# Editing a nanobody against a Rhodoplanes roseus nucleotidyl transferase domain

The binder covered a surface formed by helices and neighbouring loops, where alanine, phenylalanine and valine side chains lay among charged ones. This surface belonged to the polymerase nucleotidyl transferase domain-containing protein of Rhodoplanes roseus, and the binder was a nanobody (VHH) of 113 residues. All structures and effects on binding described here came from computation, not experiment.

Target sequence: MERCRGSTGPGGPRSDTPVVRGHWNARACRIMFQEPKIERVMSRDDIIQRIRARAEAVKAFGATALYIYGSRARGDGRTDSDLDVFVDFDPSRFSYVELVGLEDMLSRELELKVQLGTHDALHPLMKSRIEREAIRVL

Starting nanobody: QVQLQESGGGLVQPGGSLRLSCAASGTTFKDSILGWYRQAPGKERELVASINSLGSTYYAESVEGRFTISRDNVKNTLYLQMNSLKPEDTAMYYCRDYYTESWGQGTQVTVSS

Residues were numbered sequentially along each chain, not by an antibody scheme. Each mutant was made from, and compared with, the parent sequence, meaning the best design up to that point.

## Mutant 1: S56A

Ser56, in the binder's CDR2, lay against the target's loop residue Arg93 and formed a hydrogen bond with it. With alanine in its place, predicted affinity increased, and S56A was carried forward.

Ala56 still packed against Arg93, but the hydrogen bond was gone. An exposed hydroxyl may gain little by trading water for a protein partner, and a methyl group probably suited the arginine's aliphatic stem at least as well.

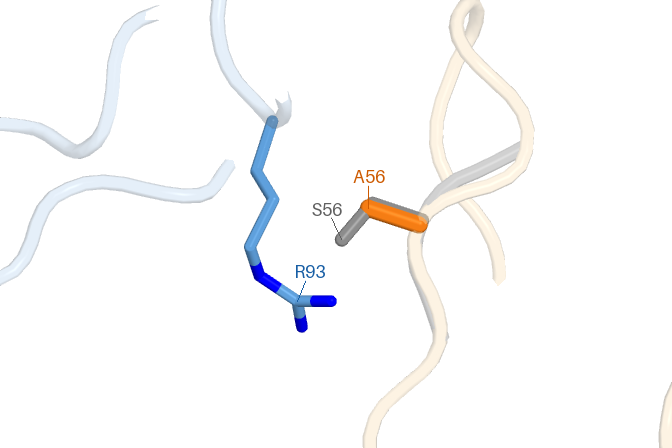
S56A beside the target's Arg93, with the old binder laid onto the new pose, the old side chain in gray, the new one in orange and target residues in blue. Throughout, dashed lines are the polar contacts of just the one model drawn; the text counts only contacts that most of the models share.

## Mutant 2: Y99N

In CDR3, the binder's Tyr99 rested on the target's Gly101, while its backbone hydrogen-bonded to the target's Arg108. The asparagine mutant scored above the parent sequence and replaced it.

Asn99 only grazed those target residues, so the contacts did not explain the gain. One possibility was that the bulky ring had hindered the fit of the surrounding loop.

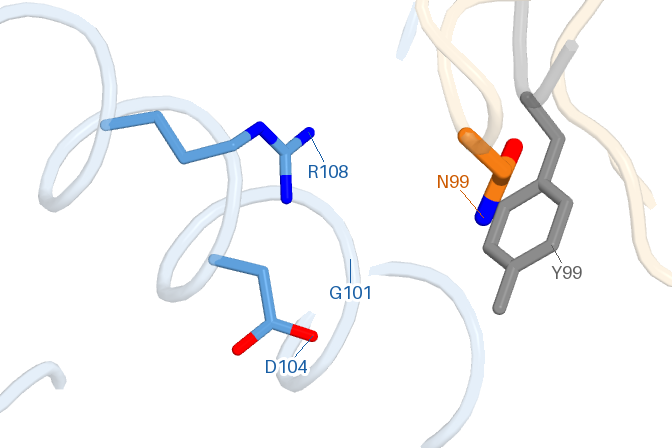
Y99N with the target's Gly101, Asp104 and Arg108.

## Mutant 3: A56S/E101F

This mutant restored serine at binder position 56, where alanine touched the target's Arg93. It also replaced Glu101 in CDR3, which leaned on the target's Arg108 and formed a salt bridge with it. The modelled interface deteriorated sharply, and neither edit was kept.

Ser56 packed on Arg93, and Phe101 settled against the target's Asp104, Met105 and Arg108. The pose shifted, however: the binder's Ile33 left the target's Ala60, and its Asn52 lost a hydrogen bond to the backbone of the target's Phe61. The ring may have gained its contacts by pulling the nanobody out of register, although its effect could not be separated from the return to serine.

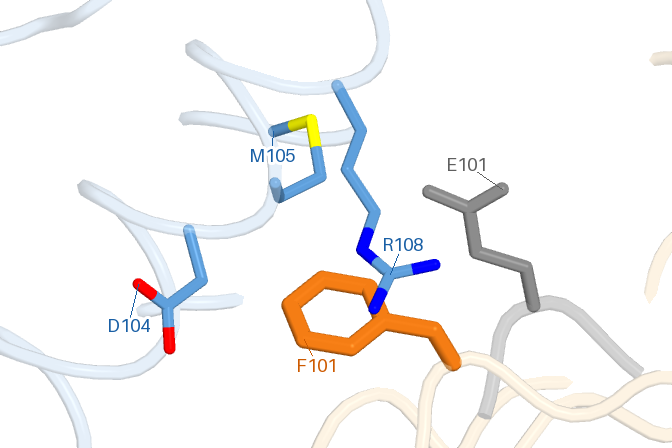
E101F with the target's Asp104, Met105 and Arg108.

## Mutant 4: D31L/Y98F

The binder's Asp31, in CDR1, touched the target's Val97. Its Tyr98, in CDR3, covered a helical patch made of the target's Ala57, Ala60 and Phe61. Together the edits were expected to enhance affinity, and both entered the parent sequence.

Leu31 and Phe98 kept the same partners. Elsewhere, the binder's Asn99 came to rest on Phe61, and its Glu101 lost the salt bridge to Arg108. Each edit removed a polar group from beside nonpolar target residues, which plausibly lowered the cost of excluding water, but neither was tested alone.

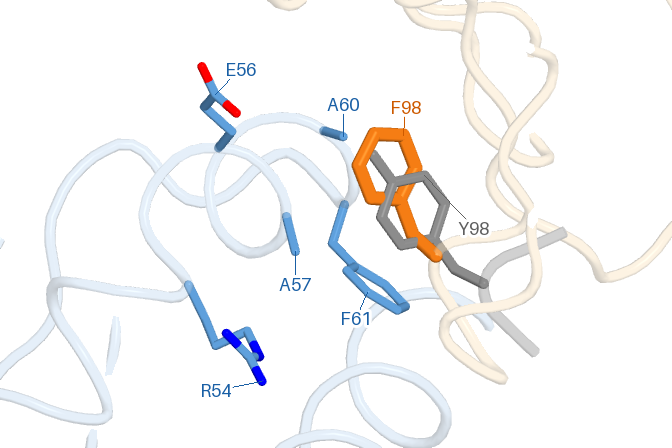
Y98F with the target's Arg54, Glu56, Ala57, Ala60 and Phe61.

## Mutant 5: I33F/L54D/E101F

The binder's Ile33 (CDR1) contacted the target's Ala60 and Phe61, and its Leu54 (CDR2) lay along the target's Arg93, Phe94 and Ser95. Its Glu101 now sat near the like charge of the target's Glu109. This mutant scored far below the parent sequence and was dropped.

No reliable binding pose emerged, so there were no new contacts to inspect. A ring at position 33 might have crowded the helix, aspartate at 54 might have buried a charge, and E101F had already appeared in a mutant whose pose shifted. Any of these could have contributed.

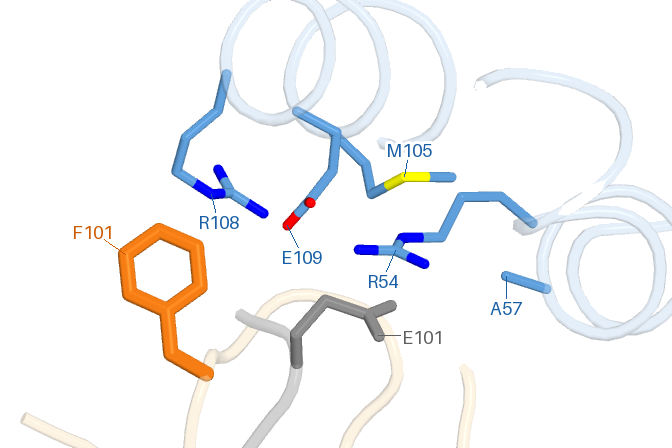
E101F laid onto the earlier design's pose, with the target's Arg54, Ala57, Met105, Arg108 and Glu109.

## Mutant 6: I33A/L54V/Y58N

Here smaller side chains replaced the binder's Ile33, on the target's Ala60 and Phe61, and Leu54, on the loop from Arg93 to Ser95. The remaining edit changed Tyr58 in CDR2, which had no consistent target contact in the parent sequence. Predicted affinity increased, and all three edits were retained.

Ala33 touched only Phe61, Val54 touched only Arg93, and the binder's Ser53 no longer packed on the target's Val97. Asn58, meanwhile, lay against the target's Lys59 and hydrogen-bonded to Arg93. A neutral amide can accept a hydrogen bond from arginine without adding charge. That bond or an easier fit of the smaller residues may have outweighed the lost packing, but the credit belonged to the combination.

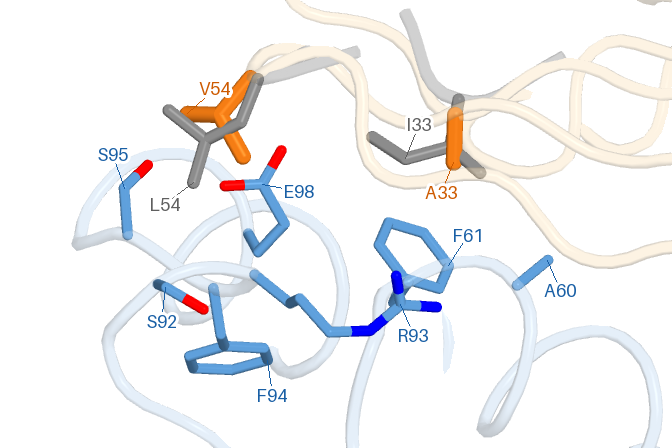
L54V and I33A with target residues including Ala60, Phe61, Arg93, Phe94 and Ser95.

## Mutant 7: T57F/N58D

In CDR2, the binder's Thr57 hydrogen-bonded through its backbone to the target's Arg93, and Asn58 engaged both Lys59 and Arg93. The pair of edits was expected to reduce affinity, so the parent sequence stayed as it was.

Phe57 preserved the backbone bond, and Asp58 formed a salt bridge with Arg93 but no longer packed on Lys59. The binder's Glu101 also reached the target's Met105. The salt bridge may not have repaid the cost of stripping water from a carboxylate, or the new ring, which found no packing partner on the target, may have been a burden.

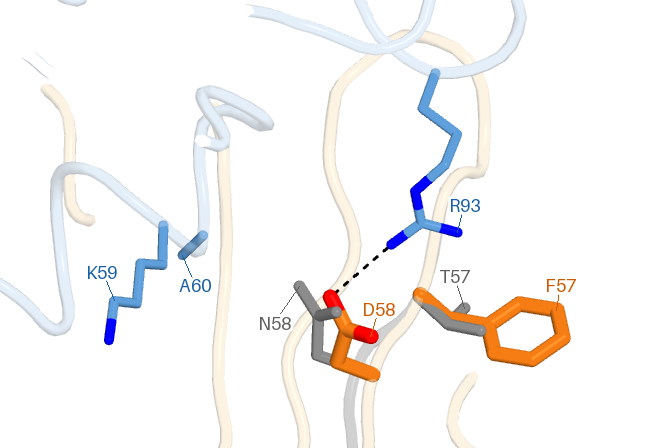
N58D and T57F with the target's Lys59, Ala60 and Arg93.

## Mutant 8: S53T

The binder's Ser53, in CDR2, hydrogen-bonded to the target's Glu98 through both its backbone and its hydroxyl. Threonine left predicted affinity essentially unchanged and was not adopted.

Thr53 kept that hydrogen bonding and added packing against the target's Val97 and Glu98. The hydroxyl common to both residues probably mattered more than the added methyl group.

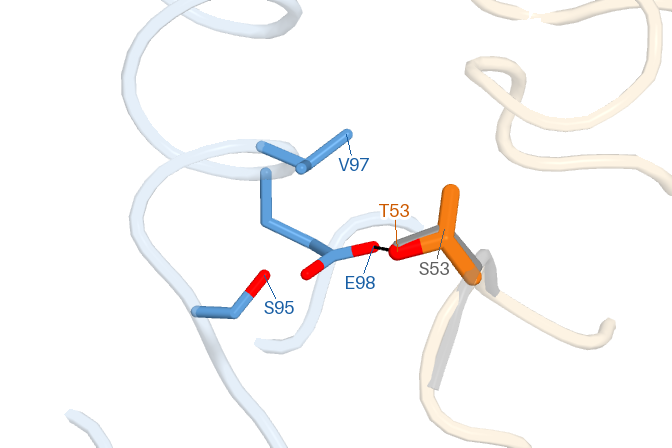
S53T with the target's Ser95, Val97 and Glu98.

## Mutant 9: N58K

Lysine replaced the binder's Asn58, which packed on the target's Lys59 and hydrogen-bonded to its Arg93. Predicted affinity decreased steeply, and the edit was discarded.

The complex could not be modelled with confidence. Lysine would have put a positive charge beside basic target residues while removing a hydrogen-bond acceptor, so repulsion was a likely cause. The earlier aspartate mutant, though complicated by T57F, gave no sign that the opposite charge was preferable to a neutral amide.

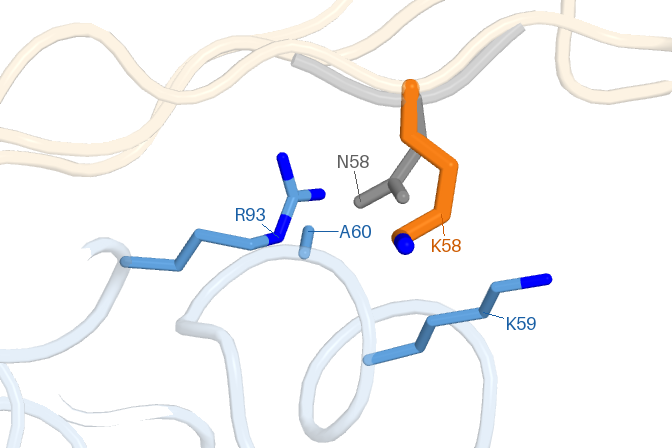
N58K laid onto the earlier design's pose, with the target's Lys59, Ala60 and Arg93.

## Mutant 10: L31E

Leu31 in the binder's CDR1 rested on the target's Val97. The glutamate mutant scored about level with the parent sequence, which kept its leucine.

Glu31 also packed on Val97, perhaps using its methylene groups while its charge stayed in water. This tolerance suggested that position 31 did not need a fully nonpolar residue, and cautioned against attributing the gain in mutant 4 simply to the removal of a charge there.

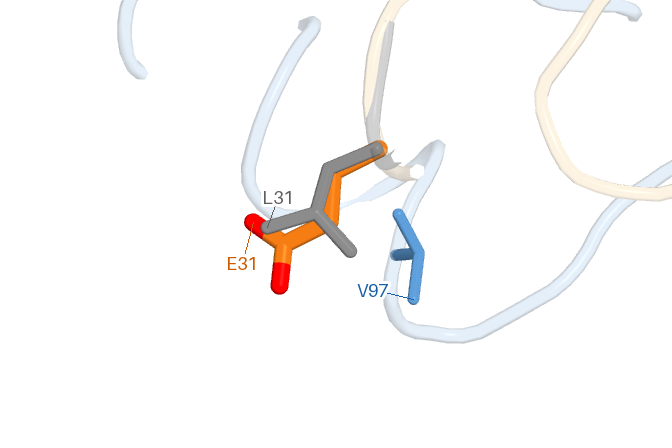
L31E beside the target's Val97.

## Mutant 11: A33V

The binder's Ala33 touched the target's Phe61. With valine there, the modelled interface neither improved nor deteriorated appreciably, and alanine remained.

Val33 reached Ala60 as well as Phe61, as isoleucine once had. Elsewhere, the binder's Glu101 lost a salt bridge that it made with the target's Arg54 in the parent sequence. These changes may have offset each other, or both may have been minor.

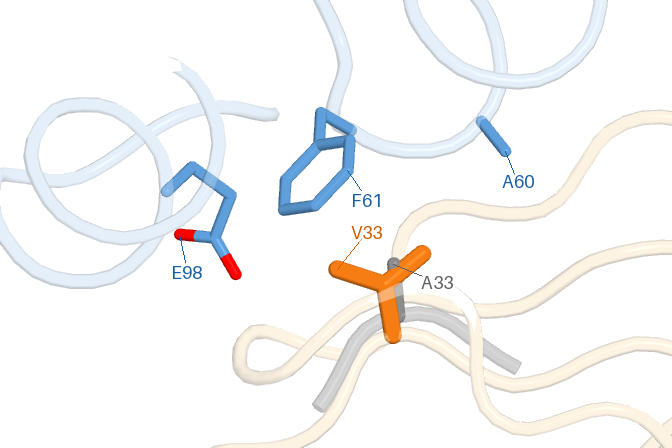
A33V with the target's Ala60, Phe61 and Glu98.

## Mutant 12: A33T/E101D

Threonine replaced the binder's Ala33, next to the target's Phe61, and aspartate replaced Glu101, the partner of the target's Arg54. No clear change in affinity was predicted, and neither edit was carried forward.

Thr33 contacted Ala60 and Phe61, much like the similarly shaped valine. Asp101 lacked the salt bridge and lay near the target's negatively charged Glu109. Position 33 appeared to accept a small branched residue even with a hydroxyl, although opposing effects of the two edits remained possible.

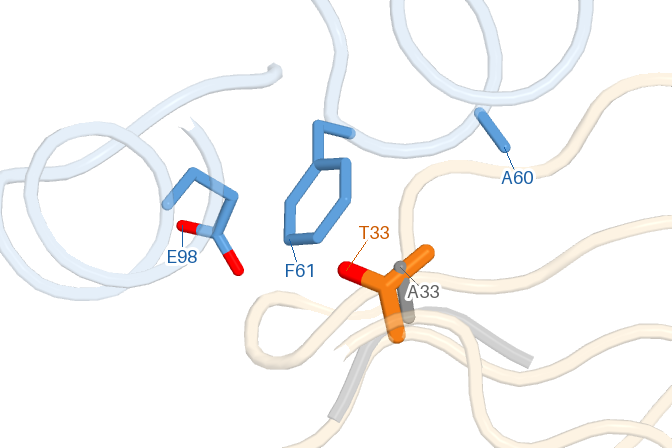
A33T with the target's Ala60, Phe61 and Glu98.

## Mutant 13: E101D

This mutant shortened the binder's Glu101, which was salt-bridged to the target's Arg54, with no accompanying edit. It scored about the same as the parent sequence and did not replace it.

Asp101 made only marginal contact with Arg54, which implied that the salt bridge contributed little. That fitted the way Glu101 had changed neighbours from model to model. The result also suggested that A33T had been roughly neutral in mutant 12.

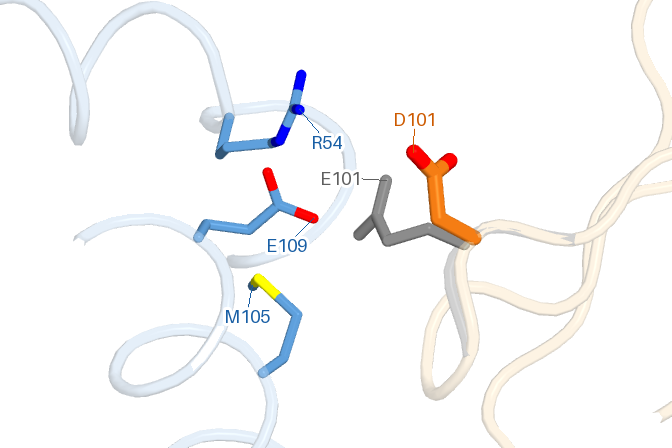
E101D with the target's Arg54, Met105 and Glu109.

## Mutant 14: L31R/S53Q/F98W

These edits spanned the CDRs. The binder's Leu31 touched the target's Val97, its Ser53 hydrogen-bonded to the target's Glu98, and its Phe98 covered Ala57, Ala60 and Phe61. The combination was expected to reduce affinity greatly and was set aside.

The prediction gave no dependable placement of the nanobody. Glutamine would have removed the hydroxyl that bonded to Glu98, tryptophan may have been too large for the helical patch, and arginine added length and charge beside Val97. The loss could not be assigned to any one edit.

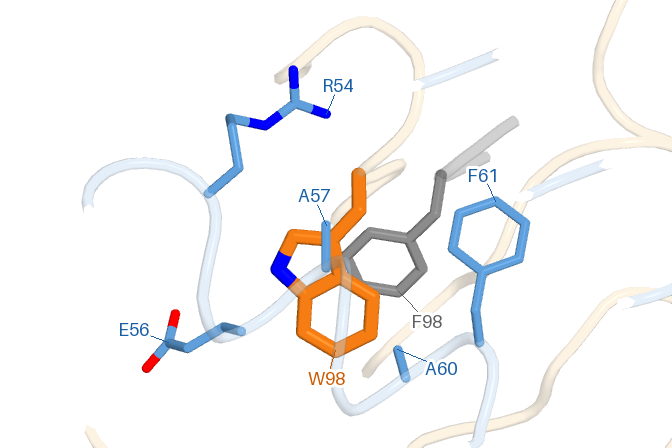
F98W with the target's Arg54, Glu56, Ala57, Ala60 and Phe61.

## Mutant 15: N52Y

The binder's Asn52, in CDR2, hydrogen-bonded to the backbones of the target's Phe61 and Arg93 and packed against its Glu98. Tyrosine made the modelled interface deteriorate severely, and asparagine was kept.

Again no trustworthy pose was found. The compact amide had linked separate stretches of the target chain, and a large ring probably could neither fit that space nor reproduce those bonds.

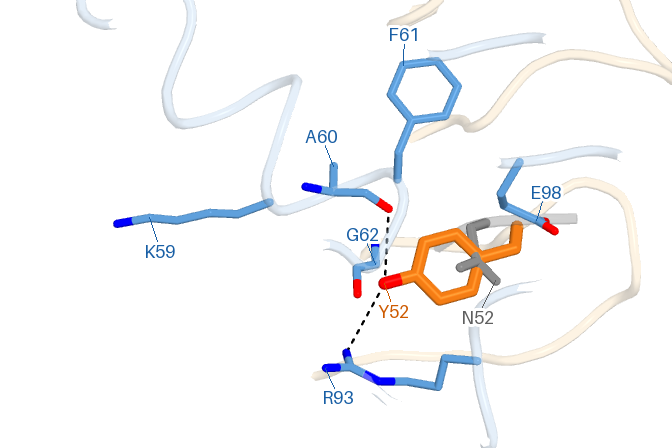
N52Y with the target's Lys59, Ala60, Phe61, Gly62, Arg93 and Glu98.

## The resulting design

The best design overall was mutant 6, which carried D31L/I33A/L54V/S56A/Y58N/Y98F/Y99N. It scored far above the starting nanobody, and its interface was predicted with confidence.

Final nanobody: QVQLQESGGGLVQPGGSLRLSCAASGTTFKLSALGWYRQAPGKERELVASINSVGATNYAESVEGRFTISRDNVKNTLYLQMNSLKPEDTAMYYCRDFNTESWGQGTQVTVSS

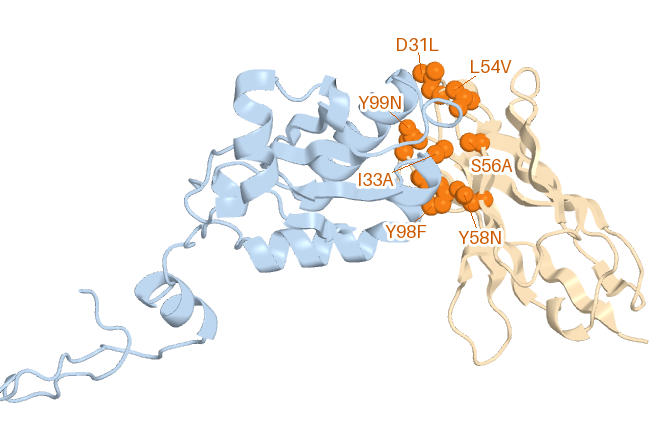
The final complex, with the target in pale blue, the binder in pale orange and the side chains that differ from the start as orange spheres.

## What this target wants from a binder

The predictions favored a compact CDR2 with neutral side chains. Binder Asn52 bridged the backbones of the target's Phe61 and Arg93, and serine or threonine at binder position 53 supplied a hydroxyl for the target's Glu98. The target's Arg93 was a hub, packed by the binder's Val54 and Ala56 and hydrogen-bonded by Asn58 and the backbone of Thr57.

On the target's Ala57, Ala60 and Phe61 patch, the favored design placed phenylalanine at binder position 98 and a small residue at 33, where alanine, valine and threonine were comparable. Asparagine was preferred to tyrosine at binder position 99, and in the final model it touched Phe61 and bonded through its backbone to the target's Arg108. The framework added untested contacts, with Tyr37 and Leu47 on the target's Glu56 and Ser50 on Ala60. Binder position 31 accepted leucine or glutamate, and position 101 either acidic residue.

The clearest things to avoid were tyrosine at binder position 52 and lysine at 58, each of which alone caused a large predicted loss. Bulkier residues at 33, 53, 57, 98 and 101, arginine at 31 and aspartate at 54 or 58 were also suspect, but only as parts of combined edits. Overall, the predictions favored preserving the hydrogen bonds around Asn52 over adding bulk or salt bridges.